# Side-chain replacements in a nanobody against a FeoA-like protein

The target was the ferrous iron transporter FeoA-like domain-containing protein from Planctomycetota.

Target sequence: MIAELALDRCGSNSAEIVRLDLPENCASRLKALGLFEGQLVQLSRRGNPLILKAAGSRIAVAGEIAQQIFVRATDG

Starting nanobody, numbered sequentially along the chain: QVQLQESGGGLVQAGGSLRLSCAASGSTVSNYALGWYRQAPGKEREFVAGILNAEITEYADSVKGRFTISRDNDTVYLQMNSLKPEDTAVYYCAALPALVFNFYSDPDYWGQGTQVTVSS

Modelled complex:
Amino acid sequence: MIAELALDRCGSNSAEIVRLDLPENCASRLKALGLFEGQLVQLSRRGNPLILKAAGSRIAVAGEIAQQIFVRATDG
Amino acid sequence: QVQLQESGGGLVQAGGSLRLSCAASGSTVSNYALGWYRQAPGKEREFVAGILNAEITEYADSVKGRFTISRDNDTVYLQMNSLKPEDTAVYYCAALPALVFNFYSDPDYWGQGTQVTVSS
């Protein structure tokens, strides 16, 4: 199994969300935007903020939030 | 709390230009991305352009190349060039939390809107 890592440390352009290590109110906002466990994402912009593409939507995530989103690189 | 006040709307002939302004106020304005949305009669409100800072901007495809968004601290501007009758709408300024946002989702705060009318 490929090791999970924080989203802001992911070098791949594609990843799968495996875990959100965030307070409930923040995690709920992420999930409402389509960022939930199992969701495939593309990293469109690195840095702060990160810009992700998930299911055709572009989502901006502050670097401090991205440090608490854990992913598995998919090299897709 | 964020309060938003739009200005600069009006009547203009097709091919003309207008510049909209949005004054954002409140103790936490720097924690928000700001965007412009519009609603034409009988249509749903749609995203136009958004800005977090000079490096992070986004435009709807229908306005890309014609509209330019910019931000000076708590004021956001929308320069609208090459206006078309299809751009006729009430334009709303809106604020989204900067920590995580999608300009196509519902903003946290809205202004009251300013009318833009583009005549043929």

All structures and effects on binding described here were computed, not measured.

## E55→D, I56→F and V100→Y

In the nanobody's CDR2, E55 formed a salt bridge with target R45, and I56 lay against target R45 and P49. In CDR3, V100 rested on the target's helical R29, L30 and L33.

Together, the replacements were predicted to be neutral, and the starting design remained the parent. D55 lost the salt bridge, F56 traded target R45 for I51, and Y100 additionally reached target C26. Gains and losses may have cancelled.

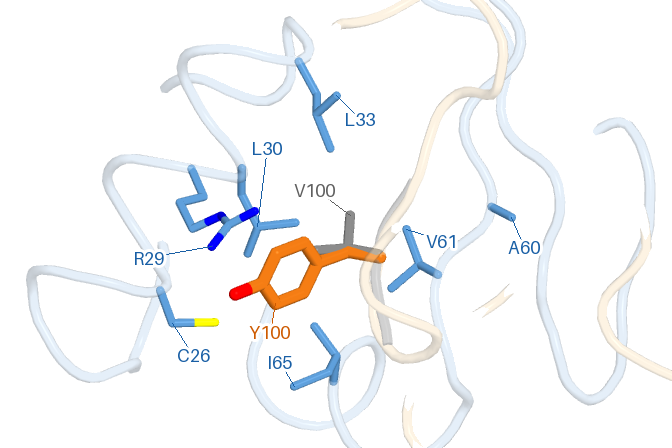
V100→Y among target C26, R29, L30 and L33, with the old side chain gray, the new one orange and the target blue. These views use one predicted model apiece and draw its polar contacts as dashes; a bond that most other predictions lack is treated as absent in the text.

## P97→D

P97, in CDR3, packed against target R29. The aspartate mutant scored above the parent and replaced it. D97 only grazed R29, so any benefit may have come from a negative charge near that arginine or from a less constrained loop.

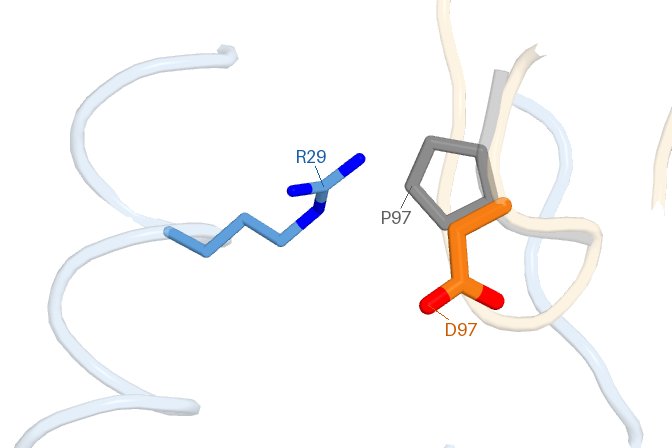
P97→D beside target R29.

## N53→R, A98→K and F101→Y

N53 in CDR2 had no lasting target contact, and A98 in CDR3 brushed target A62. Nearby, F101 packed on target A60 and shared a backbone hydrogen bond with it.

The modelled interface improved, and all three replacements were carried forward. R53 hydrogen-bonded to the backbone of target N48, despite approaching the like-charged R45. K98 and Y101 kept their predecessors' contacts, while binder E58 gained packing against target R58. This mutant alone could not show which replacement helped.

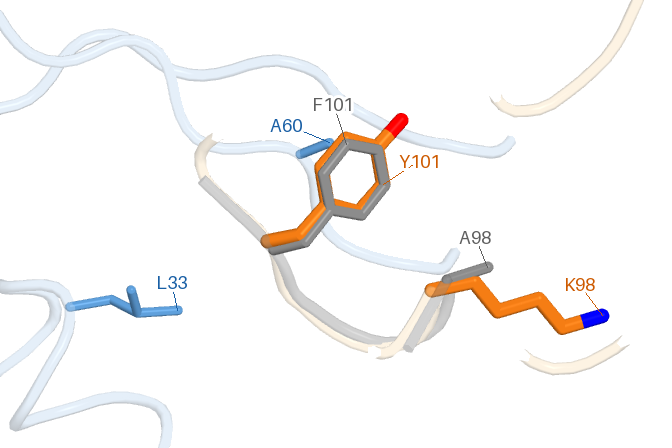
F101→Y and A98→K, with target L33 and A60.

## L52→M

L52, in CDR2, sat against P49 in a target loop. Methionine was predicted to be strongly deleterious and was discarded. The mutant could not be placed reliably on the target, perhaps because the proline is best met by leucine's particular shape.

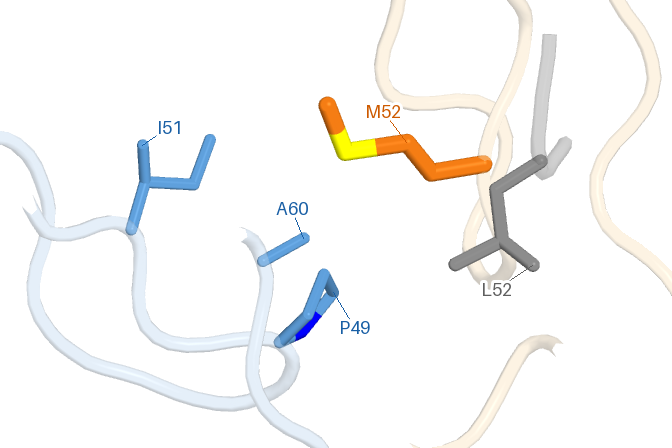
L52→M near target P49, I51 and A60.

## K98→I

The parent's K98 made only glancing contact with target A62. With isoleucine, the mutant scored far below the parent, which was retained. Its binding mode became uncertain, a loss that so light a contact does not explain. A β-branched residue may have disturbed the CDR3 conformation.

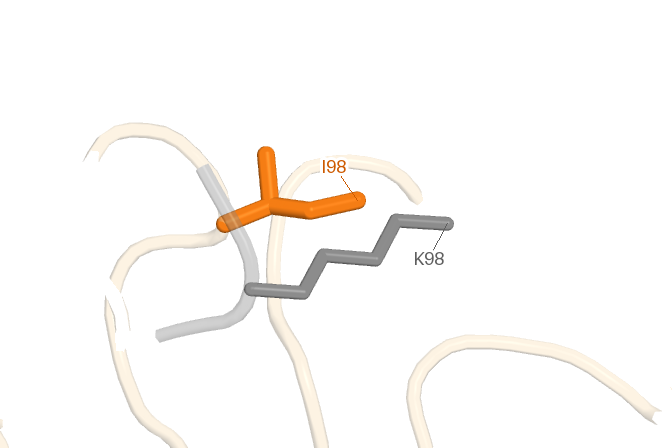
K98→I, with no target residue close enough to be drawn.

## Y101→F

Binder Y101 lay on A60 in a target strand, their backbones hydrogen-bonded. Removing its hydroxyl was computed to be highly unfavorable, so tyrosine stayed. No dependable complex emerged. The contacts offered no explanation, since phenylalanine had made the same ones in the starting design.

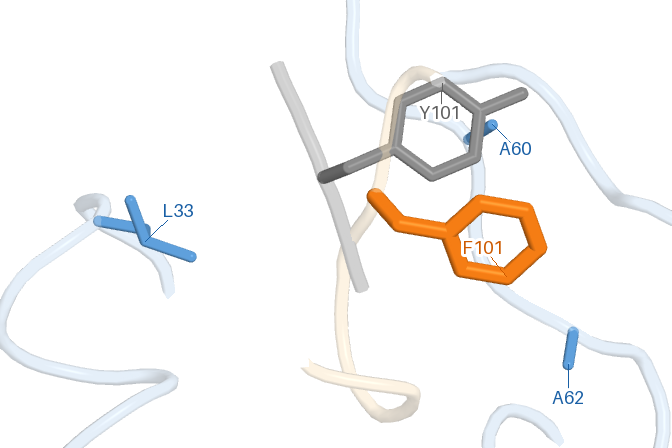
Y101→F near target L33, A60 and A62.

## L99→W

L99, in CDR3, formed a backbone hydrogen bond with target A62 and packed against the helical E64 and I65. The modelled interface deteriorated sharply with tryptophan, and the parent was kept. The mutant found no well-defined position, plausibly because the indole was too bulky to fit while the backbones stayed paired.

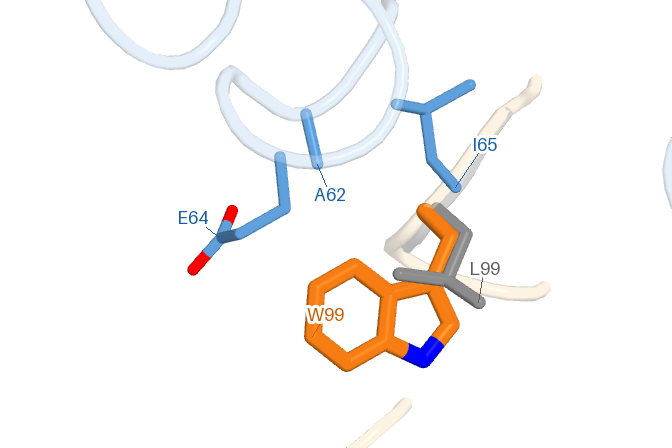
L99→W beside target A62, E64 and I65.

## L99→V

Valine was next substituted for the same leucine, which touched target A62, E64 and I65. This was predicted to be severely damaging and was also dropped. Docking was again uncertain. Valine may have been too short to reach the helix, and the two mutants together suggested a narrow size preference.

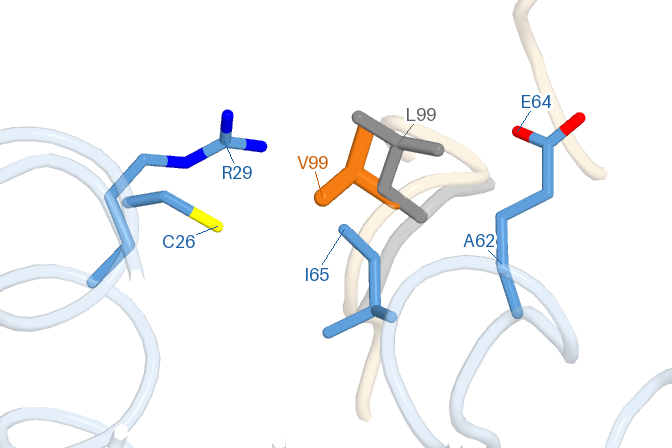
L99→V with target R29, A62, E64 and I65.

## N102→R

N102, in CDR3, lightly touched target L33 and the strand residues S57, R58 and I59. The arginine mutant scored well below the parent and was set aside. It gave no trustworthy arrangement of the chains, possibly because a long, charged side chain could not be accommodated there.

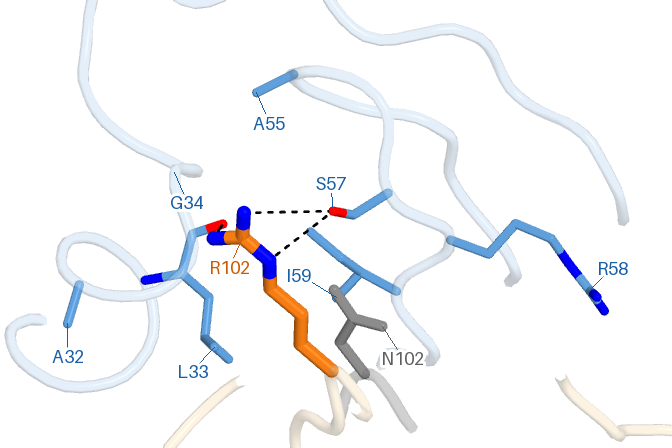
N102→R near target L33, S57, R58 and I59.

## L52→I

Binder L52, the partner of target P49, was exchanged for its isomer. Isoleucine was computed to be very unfavorable, leaving the parent unchanged. As with methionine, the model could not settle on a complex, implying that shape mattered here beyond hydrophobicity.

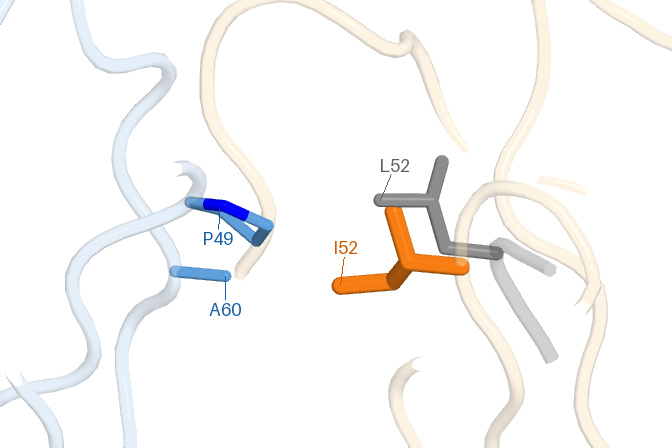
L52→I beside target P49 and A60.

## N102→D

Aspartate replaced N102, preserving its size next to target L33 and S57 to I59. The modelled interface deteriorated greatly, and asparagine was retained. The nanobody's placement was unreliable. With both charges having fared badly, this position probably needed a neutral side chain, perhaps because it was partly shielded from water.

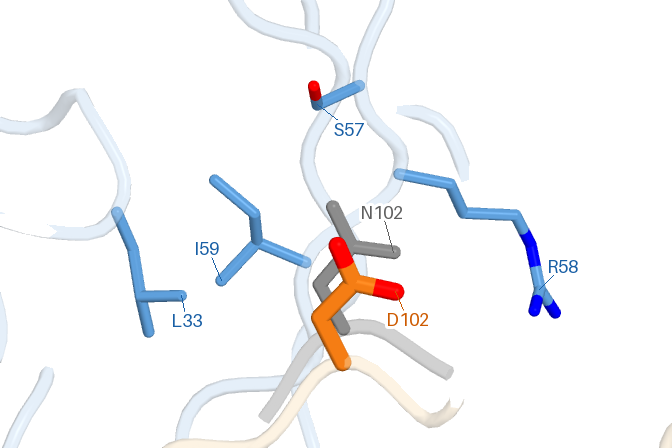
N102→D near target L33, S57, R58 and I59.

## Y101→W

Tryptophan enlarged the ring of binder Y101, which packed on and hydrogen-bonded to target A60. It was predicted to be highly damaging and was not adopted. No convincing binding mode remained. Crowding was a possible cause, although size could not explain the earlier phenylalanine result.

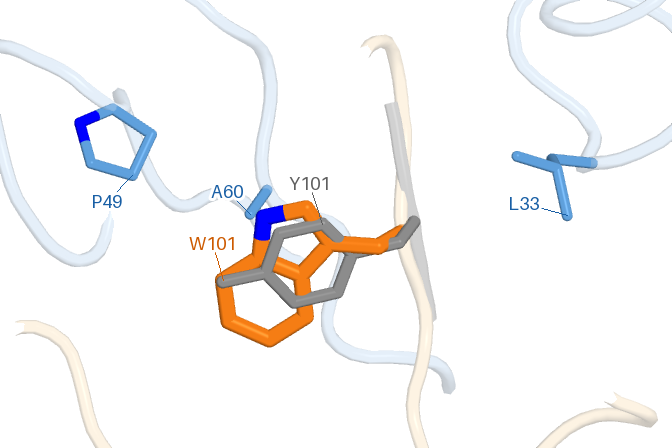
Y101→W among target L33, P49 and A60.

## D108→G

D108, late in CDR3, formed a salt bridge with target R29. The glycine mutant scored far below the parent and went no further. The complex became poorly defined, probably because the charge pair was lost, though added loop flexibility may have contributed.

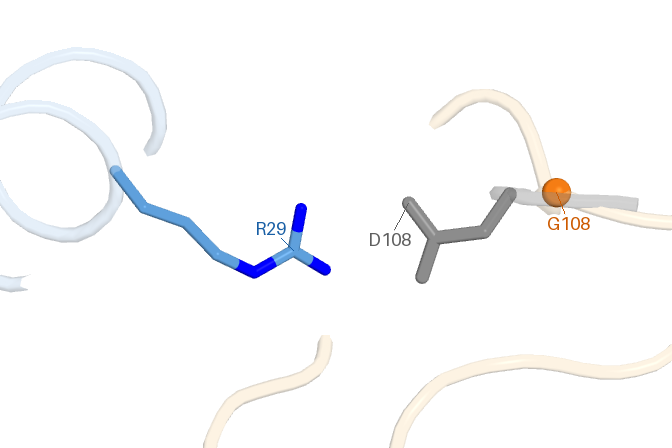
D108→G opposite target R29.

## E55→D

In this parent, binder E55 no longer made steady contact with the target. Shortening it to aspartate was predicted to be beneficial, and the mutant became the parent. D55 just reached target R45, while binder E58 lost its packing on target R58.

The shorter acid may have sat better near target R45 and binder R53. That arginine had been absent when the same replacement appeared in the neutral first mutant.

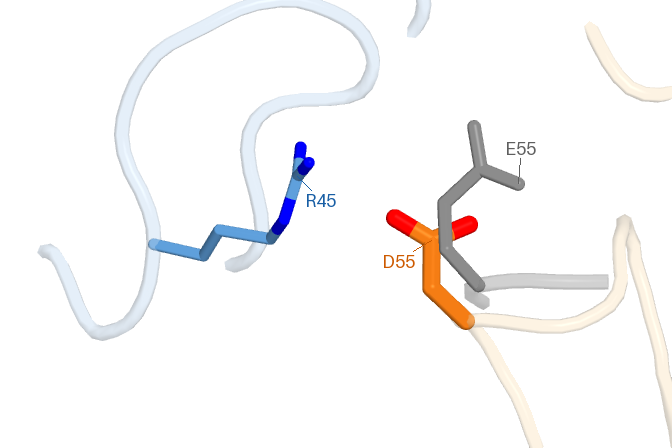
E55→D beside target R45.

## Y104→R

Y104, in CDR3, had no persistent contact with the target. Arginine was predicted to be advantageous and was carried forward. R104 made no lasting contact either, so the gain had no direct explanation at the interface. Loop conformation or longer-range electrostatics may have been involved.

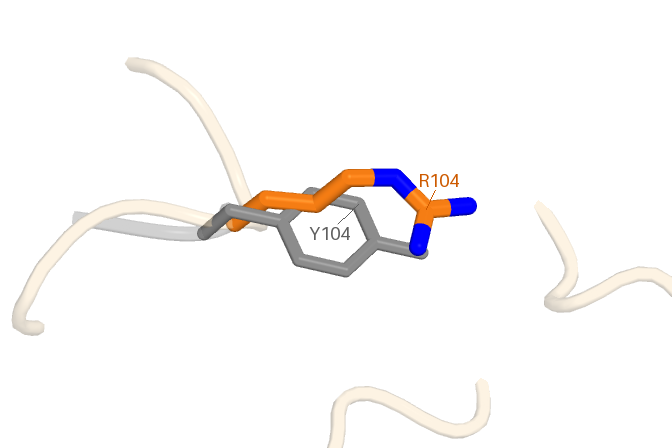
Y104→R, with no target residue close enough to be drawn.

## Y101→F

Phenylalanine again replaced Y101, still paired with target A60, in a parent now carrying D55 and R104. It was predicted to be tolerated, with no clear gain, so tyrosine was kept. F101 preserved both the packing and the backbone hydrogen bond. The hydroxyl thus appeared dispensable here, and the earlier collapse may have reflected a more fragile parent.

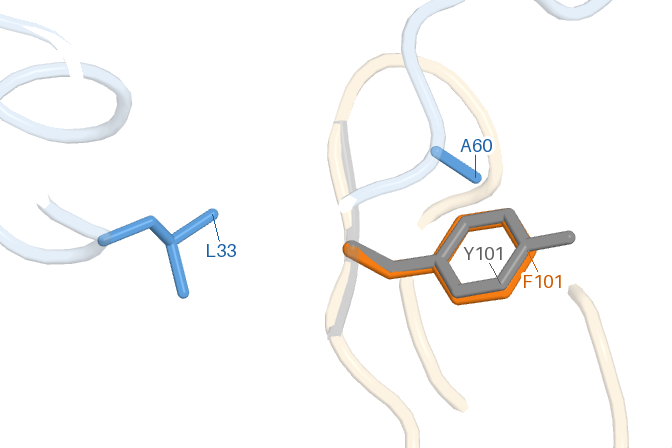
Y101→F with target L33 and A60.

## The final design

The best design combined N53→R, E55→D, P97→D, A98→K, F101→Y and Y104→R. It scored far above the starting nanobody, and its interface was predicted with confidence.

Final sequence: QVQLQESGGGLVQAGGSLRLSCAASGSTVSNYALGWYRQAPGKEREFVAGILRADITEYADSVKGRFTISRDNDTVYLQMNSLKPEDTAVYYCAALDKLVYNFRSDPDYWGQGTQVTVSS

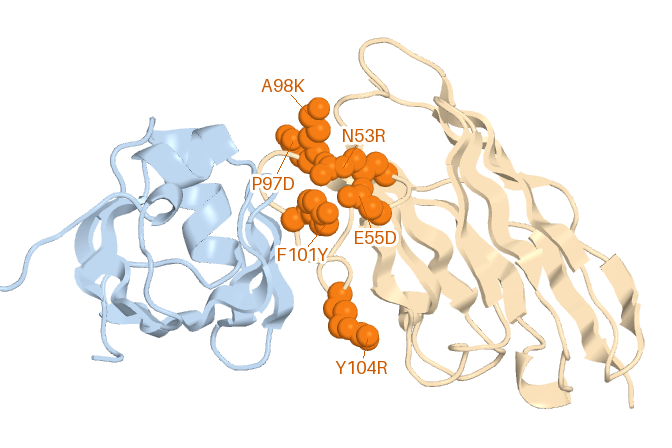
The final complex, with the target pale blue, the binder pale orange and side chains that differ from the start as orange spheres.

## What the predictions favor against this target

The predictions favored a CDR3 whose residues 99 and 101 hydrogen-bonded, backbone to backbone, with target A62 and A60. Leucine suited position 99, against target E64 and I65, while position 101 took tyrosine or, depending on the background, phenylalanine. Between them, V100 covered target L30 and L33 and made a backbone hydrogen bond with R29. In CDR2, L52 and I56 packed on target P49, and R53 reached the backbone of target N48.

Acidic side chains suited the target's arginines. In the final model, binder D55 formed a salt bridge with R45, E58 with R58, and D108 with R29.

The predictions disfavored exchanging L52 or L99 even for other hydrophobic residues, placing isoleucine at 98 or tryptophan at 101, charging position 102, and replacing D108 with glycine. The single replacements computed to help, at 55, 97 and 104, all introduced or adjusted charged side chains outside the hydrophobic core of the interface.